Mutations in a minibinder against a Nitrosomonas rhodanese-related sulfurtransferase

The target is a rhodanese-related sulfurtransferase from Nitrosomonas.

Target sequence: MKKYLYALLCLFLPAVSAIATENTAPAEVMGAVTVDTAVAKRLYDQGNIFIDVRNLEYFNYEHIRGAKHLDVNSELFTAGDLNILAEKDQGVVFYCNGIHCLGSSKASKKAAEWGWFKIYYYREGFPKWKEAGYPTASFEYPESVAH

Starting binder sequence: DKEKEAREMKAFPEIQTIASDILRGKPVSDAEARKAFREAKKLAKTVDDKNMSKQFAHFAELIEAHLNQ

This is the structural model for those sequences.
Amino acid sequence: MKKYLYALLCLFLPAVSAIATENTAPAEVMGAVTVDTAVAKRLYDQGNIFIDVRNLEYFNYEHIRGAKHLDVNSELFTAGDLNILAEKDQGVVFYCNGIHCLGSSKASKKAAEWGWFKIYYYREGFPKWKEAGYPTASFEYPESVAH
Amino acid sequence: DKEKEAREMKAFPEIQTIASDILRGKPVSDAEARKAFREAKKLAKTVDDKNMSKQFAHFAELIEAHLNQ
Repeated sequence: MKKYLYALLCLFLPAVSAIATENTAPAEVMGAVTVDTAVAKRLYDQGNIFIDVRNLEYFNYEHIRGAKHLDVNSELFTAGDLNILAEKDQGVVFYCNGIHCLGSSKASKKAAEWGWFKIYYYREGFPKWKEAGYPTASFEYPESVAH
Repeated sequence: DKEKEAREMKAFPEIQTIASDILRGKPVSDAEARKAFREAKKLAKTVDDKNMSKQFAHFAELIEAHLNQ
């Protein structure tokens, strides 16, 4: 019985490993400090600027309360438009939909190249913020997110 | 020069990772944190790239704030 169970387990291990590692956002971005959800909350309480880089539909549905929106994949994601939202010497936190979303690492890299120097890469992003029960807002359902 | 630039490019991710680890509460020895702080401050003054200079200064501030707690 144990011999046959061992063979079955071997057949499934490669598929699980491949799924678990695919399209994972980088752990580090040159020029940005990677932060987890606890650190992101401290940065939030200190008045750092949060920028949601997801498409507008995600932002309108629900986002970090007080976050600004600038879709990293849009033509509006320029140094000029970012500078409207945050000065280069202000602390900026880029976030998207967590570890399978490449948007926040892309935004952090571009901001660093453009001269922002207090950049925080919030890799865990909105799913972990919401799971932690931290403040959110919605333009679509404002009463449902009353934190 | 090229040797100076290579040293700077090697140090940058090392110091950045230490700053990130400190913020997240990952183990960083006191000696390692103080060394990274001193190197970040030195590099902020000596690198030619203005963005890199400000980024090293920012890393130094983060490490120093932790060391003073």

Every structure here is a prediction, and every outcome is computed from those structures, not measured.

With p.Ser20Asn, in helix 1 of the starting binder, the modelled interface deteriorates sharply. Ser20 hydrogen bonds to the backbone of target Thr34, whereas the mutant cannot be placed reliably on the target. Asparagine may be too long for a spot so close to the target's main chain. The starting design remains the baseline, the best design so far, on which each mutant is built and against which it is judged.

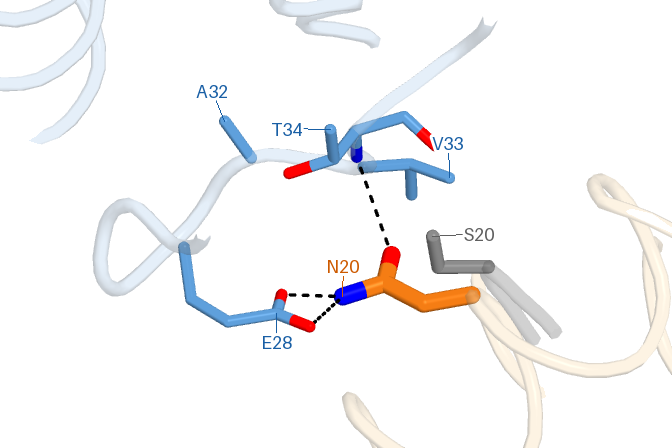
The p.Ser20Asn site, with the old side chain in gray, the new one in orange, and target Glu28, Ala32, Val33 and Thr34 in blue. Each close-up shows one of several predicted models, with close polar atoms joined by dashes; the text follows the consensus of the predictions, so the two can differ.

The mutation p.Lys54Gln, in helix 3, makes the modelled interface deteriorate. Both side chains rest against target Phe117, and elsewhere binder Arg24 loses contact with target Asp36. Lysine's charge or its longer hydrocarbon stretch may suit the ring better, but the contacts do not settle this.

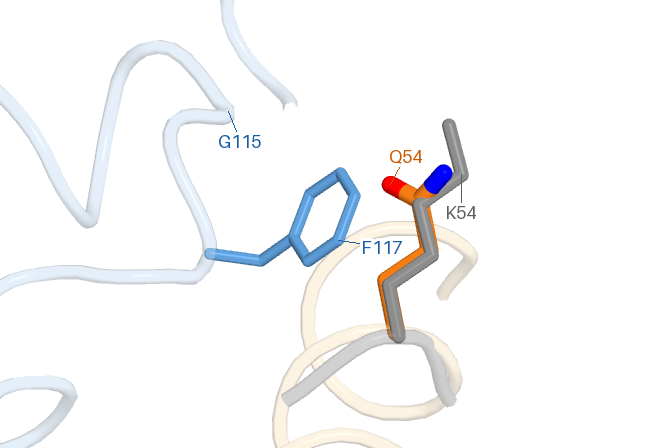
The p.Lys54Gln site with target Gly115 and Phe117.

For p.Phe12Tyr, in helix 1, the modelled interface deteriorates. Phe12 lies against target Met30 and Gly31. Tyrosine keeps the Met30 contact and hydrogen bonds to the Gly31 backbone, while binder Asn51 gains a bond to the backbone of target Glu113. However, binder Gln16 loses its own bond to Gly31 and its packing against target Ala32, which suggests that the added hydroxyl competes with a well-placed neighbour.

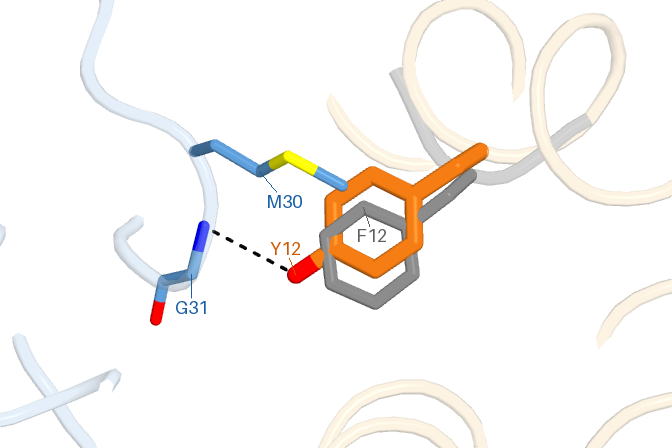
A close view of p.Phe12Tyr with target Met30 and Gly31.

Introducing p.His58Gln in helix 3 makes the modelled interface deteriorate greatly. His58 sits against target Phe117 and Lys118. Glutamine keeps Lys118 and hydrogen bonds to target Tyr120, but gives up Phe117. Among other shifts, binder Gln16 again loses its bond to target Gly31. The new hydrogen bond apparently cannot make up for the loss of a flat ring next to Phe117.

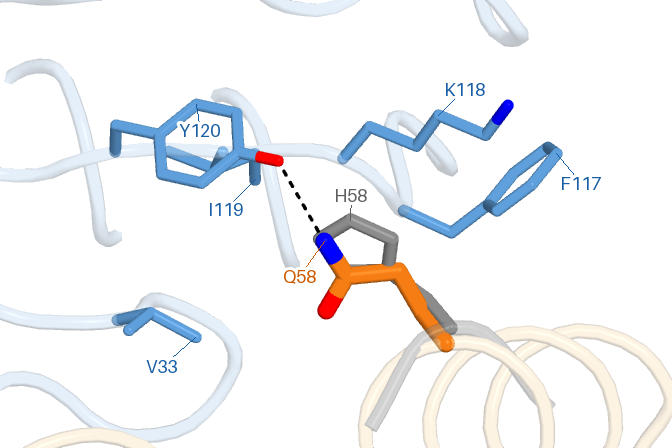
The p.His58Gln site among target Val33, Phe117, Lys118 and Tyr120.

In the helix 3 mutant p.Gln55Lys, the modelled interface deteriorates sharply. Lysine keeps glutamine's contact with target Phe117 and adds a hydrogen bond to the backbone of target Ala112. The cost may lie in binder helix 1, where Asp21 comes close to the like-charged target Glu28, Met9 leaves target Met30, and the Leu23 backbone loses its bond to target Arg42.

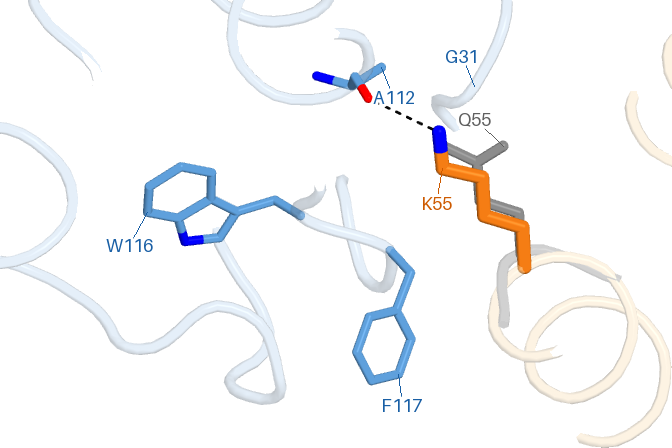
The p.Gln55Lys site with target Ala112, Trp116 and Phe117.

With p.Glu61Arg, also in helix 3, the modelled interface deteriorates by a wide margin. Glu61 only grazes target Lys118, but their charges are complementary. Arginine puts a positive charge near that lysine, so repulsion is the likely cause.

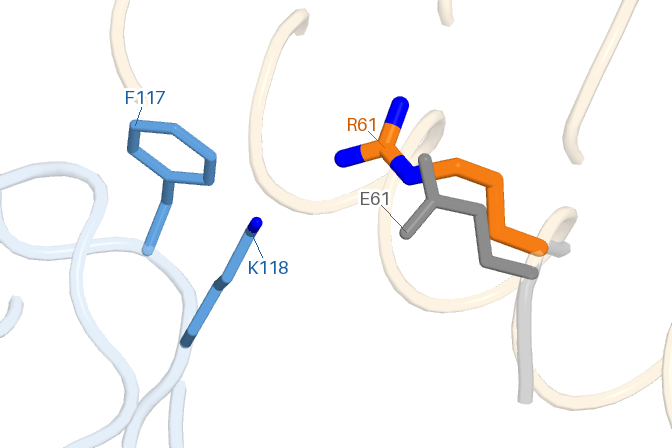
The mutation p.Glu61Arg beside target Phe117 and Lys118.

After p.Thr17Ser in helix 1, the modelled interface deteriorates. Threonine and serine each make only marginal contact with target Glu28. Elsewhere, binder Leu23 reaches target Tyr120 and binder Arg24 leaves target Asp36. These shifts do not clearly explain why removing a methyl group matters, though it may affect how the helix sits.

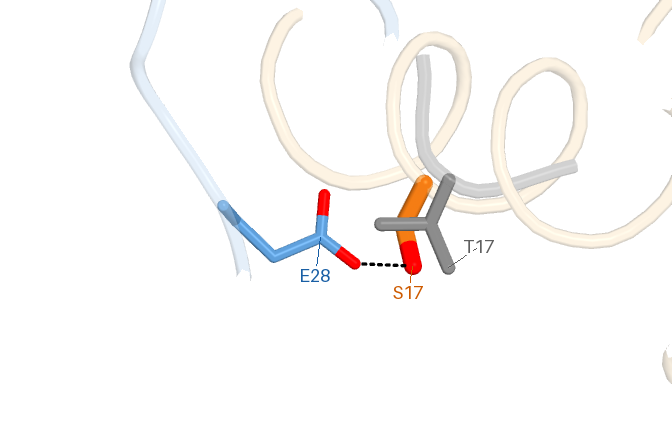
The p.Thr17Ser site and target Glu28.

With p.Leu23Phe, in helix 1, the modelled interface improves. Leu23 touches target Val39, and its backbone hydrogen bonds to target Arg42. Phenylalanine spreads across target Val33, Val35, Val39 and Tyr120, and its backbone pairs with that of target Asp36 instead. The larger ring seems to fill this hydrophobic patch more completely. Along the same helix, binder Thr17 now packs against and hydrogen bonds to target Glu28, and binder Ser20 settles against target Thr34. Binder Met9 and Arg24 lose their respective contacts with target Met30 and Asp36. This mutant becomes the baseline.

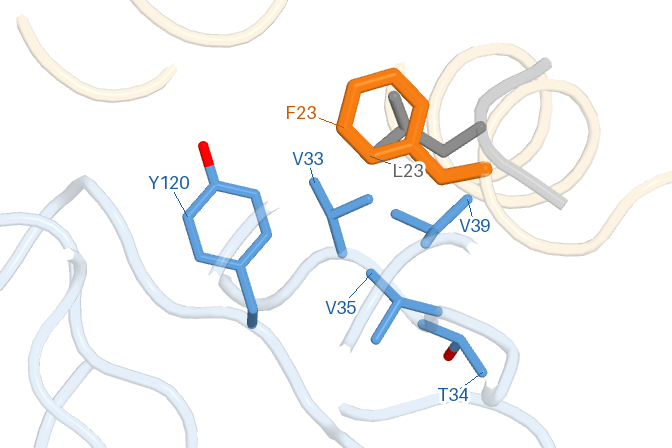
The p.Leu23Phe site, with the old binder laid onto the new pose, among target Val33, Val35, Val39 and Tyr120.

Shortening the next residue with p.Arg24Ala makes the modelled interface deteriorate severely. Arg24 forms a salt bridge with target Glu28, hydrogen bonds to the backbone of target Ala27, and lies along target Glu28 and Thr34. Alanine has neither the reach nor the charge for this and merely brushes target Asp36. The backbone bond between binder Phe23 and Asp36 also disappears, so arginine probably helps hold its neighbour in place.

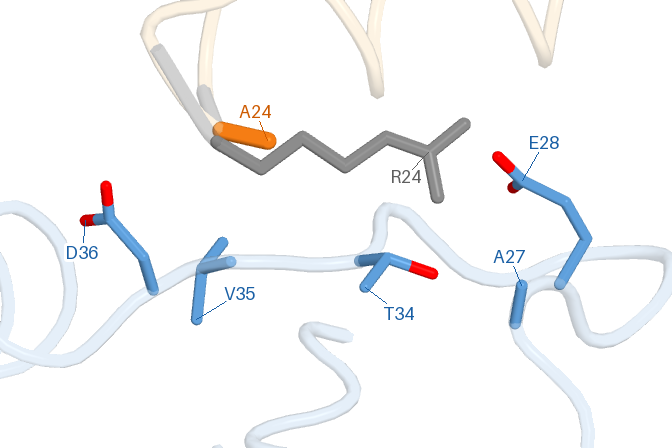
The p.Arg24Ala site with target Ala27, Glu28, Thr34 and Asp36.

For p.His58Phe, in helix 3, the modelled interface improves. Phenylalanine retains histidine's contacts with target Phe117 and Lys118 and extends to target Tyr120. A larger, nonpolar ring plausibly suits a surface made of aromatic side chains and the hydrocarbon stem of a lysine, which also fits the earlier result with glutamine. The baseline now carries p.Leu23Phe + p.His58Phe.

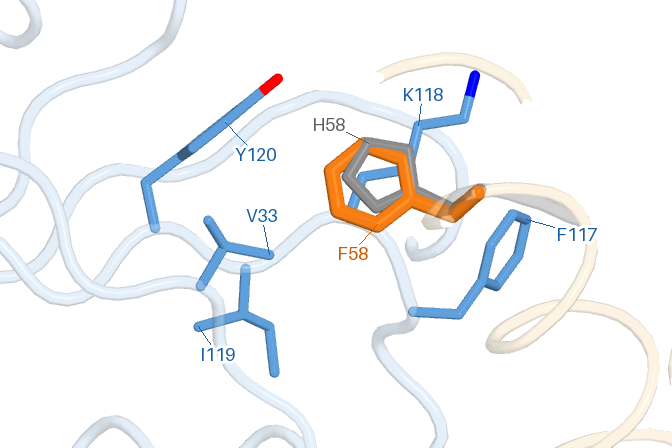
A close view of p.His58Phe with target Phe117, Lys118 and Tyr120.

When p.Gln55Lys is made on this baseline, the modelled interface is essentially unchanged. As before, lysine keeps target Phe117 and bonds to the backbone of target Ala112. This time helix 1 loses no contacts, while binder Pro13 meets target Met30 and binder Asn51 bonds to the backbone of target Gly115. The two new phenylalanines may steady the binder enough to tolerate a mutation that is very costly in the starting design. The baseline keeps Gln55.

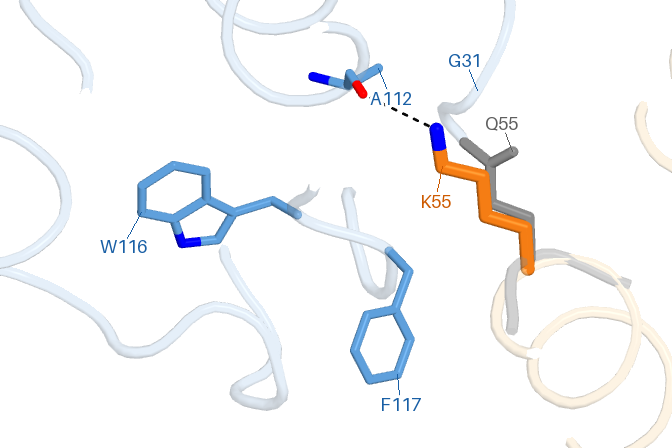
The mutation p.Gln55Lys near target Gly31, Ala112, Trp116 and Phe117.

The mutation p.Phe23Glu leaves the modelled interface about the same. Glutamate loses the ring's contact with target Tyr120, but still touches target Val33, Val35 and Val39 and keeps the backbone bond to target Asp36. Its carboxylate also forms a salt bridge with target Arg42, which may offset the lost aromatic packing. Elsewhere, binder Phe58 gains contact with target Val33 as binder Ala19 loses it. Phe23 stays in the baseline.

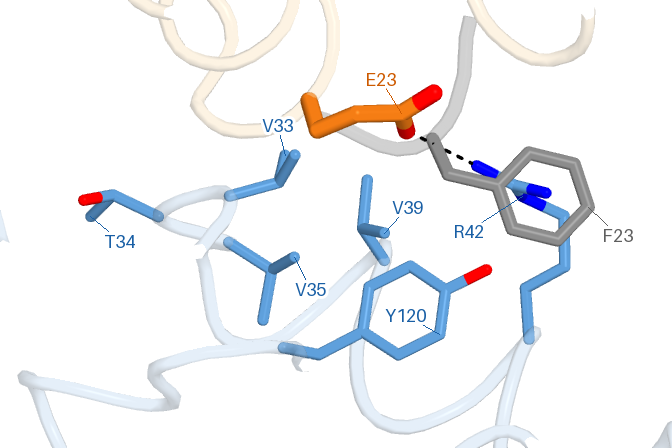
The p.Phe23Glu site among target Val33, Val35, Val39, Arg42 and Tyr120.

With p.Thr17Ser repeated on the current baseline, the modelled interface holds roughly steady. Serine preserves threonine's hydrogen bond to target Glu28 but not its packing there, and binder Asp21 moves near that same acidic residue. The hydrogen bond is absent in the starting design, which may be why serine is tolerated only here. Thr17 is retained.

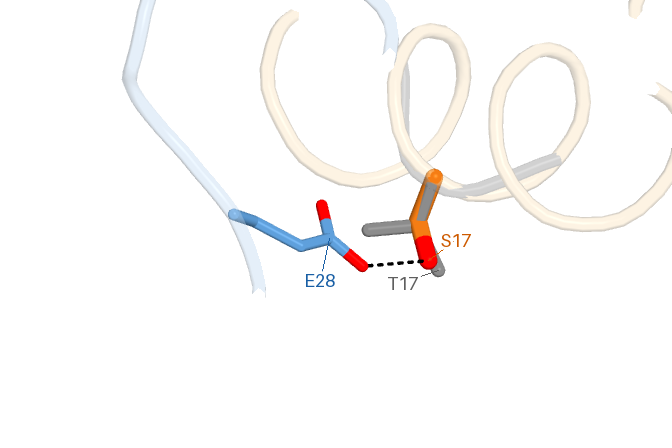
A close view of p.Thr17Ser beside target Glu28.

In the helix 3 mutant p.Leu62Tyr, the modelled interface deteriorates drastically. Leu62 nestles against target Val33 and Tyr120, on the patch that binder Phe23 also covers. The prediction finds no dependable arrangement for the mutant, so there are no new contacts to compare. A bulkier, rigid side chain with a polar tip may simply not fit.

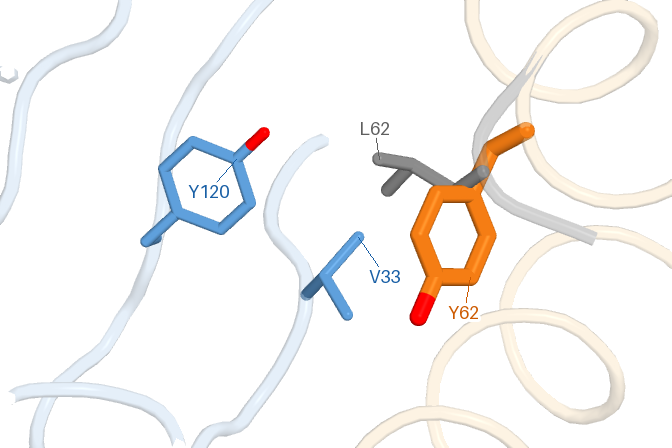
The p.Leu62Tyr site with target Val33 and Tyr120.

With p.Arg24Met, in helix 1, the modelled interface deteriorates sharply. Methionine is long enough to lie along target Thr34, Val35 and Asp36, but lacks arginine's salt bridge to target Glu28 and its bond to the target Ala27 backbone. As with alanine, binder Phe23 loses its backbone bond to Asp36. Together the two mutants suggest that length alone is insufficient and that arginine's charged, hydrogen-bonding tip matters.

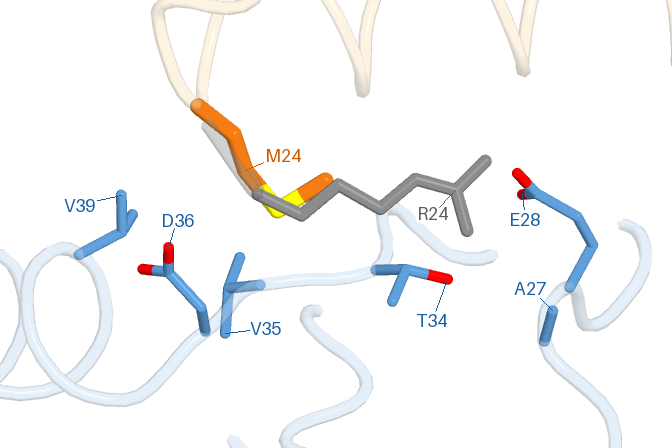
The mutation p.Arg24Met with target Ala27, Glu28, Thr34, Val35 and Asp36.

Making p.Gln55Glu in helix 3 causes the modelled interface to deteriorate. Glutamine and glutamate have similar shapes and both touch target Phe117, so the contacts do not explain the difference. A negative charge may be less welcome than a neutral or positive group beside this ring and nearby backbone carbonyls.

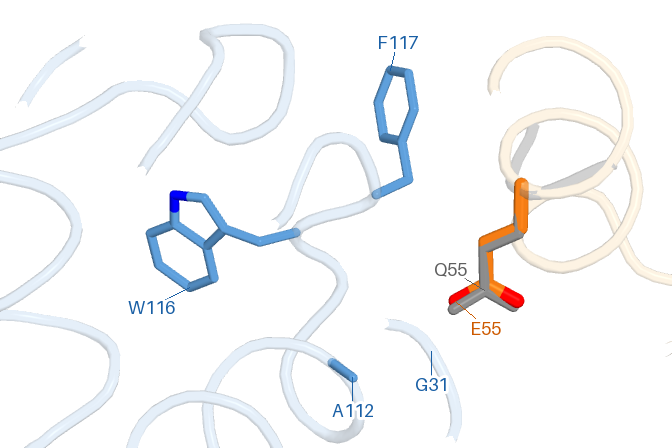
The p.Gln55Glu site with target Ala112, Trp116 and Phe117.

For p.Phe58Val, in helix 3, the modelled interface deteriorates greatly. Phe58 spans target Phe117, Lys118 and Tyr120, whereas the valine mutant has no trustworthy predicted placement. Valine is nonpolar but short and branched, and it is less suited to a helix. Taken with glutamine and histidine, it suggests that this position needs the reach and flat face of a ring more than hydrophobicity alone.

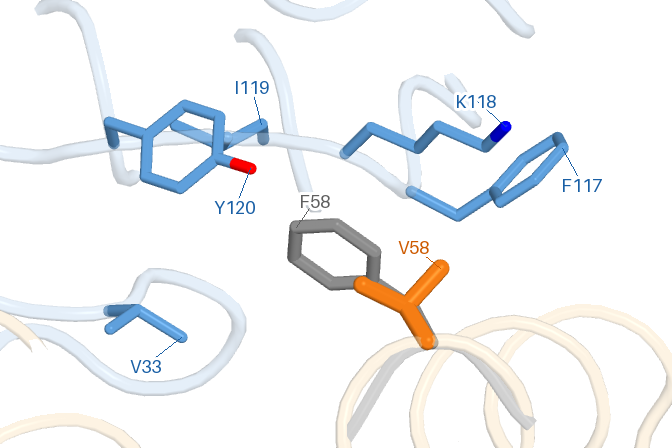
The p.Phe58Val mutant laid onto the earlier design's pose, with target Val33, Phe117, Lys118 and Tyr120.

The best design overall carries p.Leu23Phe + p.His58Phe. Its modelled interface is greatly improved over that of the starting binder and is predicted with confidence.

Final binder sequence: DKEKEAREMKAFPEIQTIASDIFRGKPVSDAEARKAFREAKKLAKTVDDKNMSKQFAFFAELIEAHLNQ

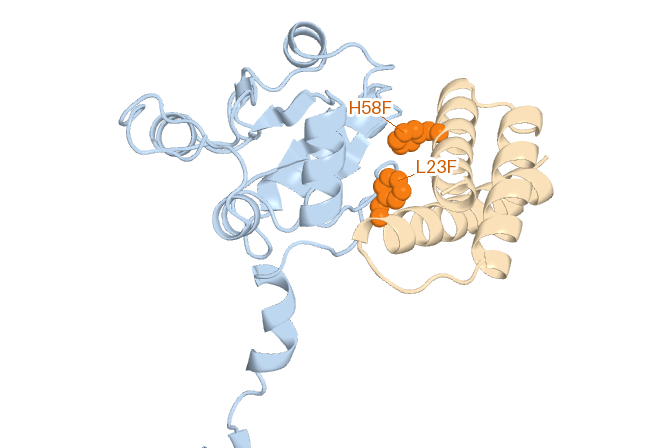
The whole final complex, with the target in pale blue, the binder in pale orange, and the side chains from p.Leu23Phe + p.His58Phe as orange spheres.

Against this target, the predictions favor a binder that covers the hydrophobic surface formed by target Val33, Val35, Val39, Phe117 and Tyr120. Binder position 58 does best with an aromatic ring, phenylalanine ahead of histidine. Position 23 needs a side chain that reaches across the target's valines while its backbone pairs with target Asp36. Phenylalanine does this, and glutamate, which also reaches target Arg42, does about as well. Binder Leu62 adds aliphatic packing to the same patch, while Ala19 and Phe59, neither of them varied, touch target Val33.

The predictions also favor precise polar contacts between binder helix 1 and the target stretch from Ala27 to Thr34. These come from a small serine at binder position 20, an arginine at 24 paired with target Glu28, a hydroxyl at 17, where threonine is the safer choice, and Gln16 bonded to the target backbone with Phe12 alongside. In binder helix 3, Lys54 and Gln55 are the dependable choices against target Phe117.

The changes to avoid in the binder are asparagine at 20, tyrosine at 12 or 62, an uncharged residue at 24, glutamine at 54, glutamate at 55, loss of the ring at 58, and a positive charge at 61 next to target Lys118. Lysine at 55 and serine at 17 are tolerated in the design with both new phenylalanines but not in the starting one, and neither brings a predicted gain.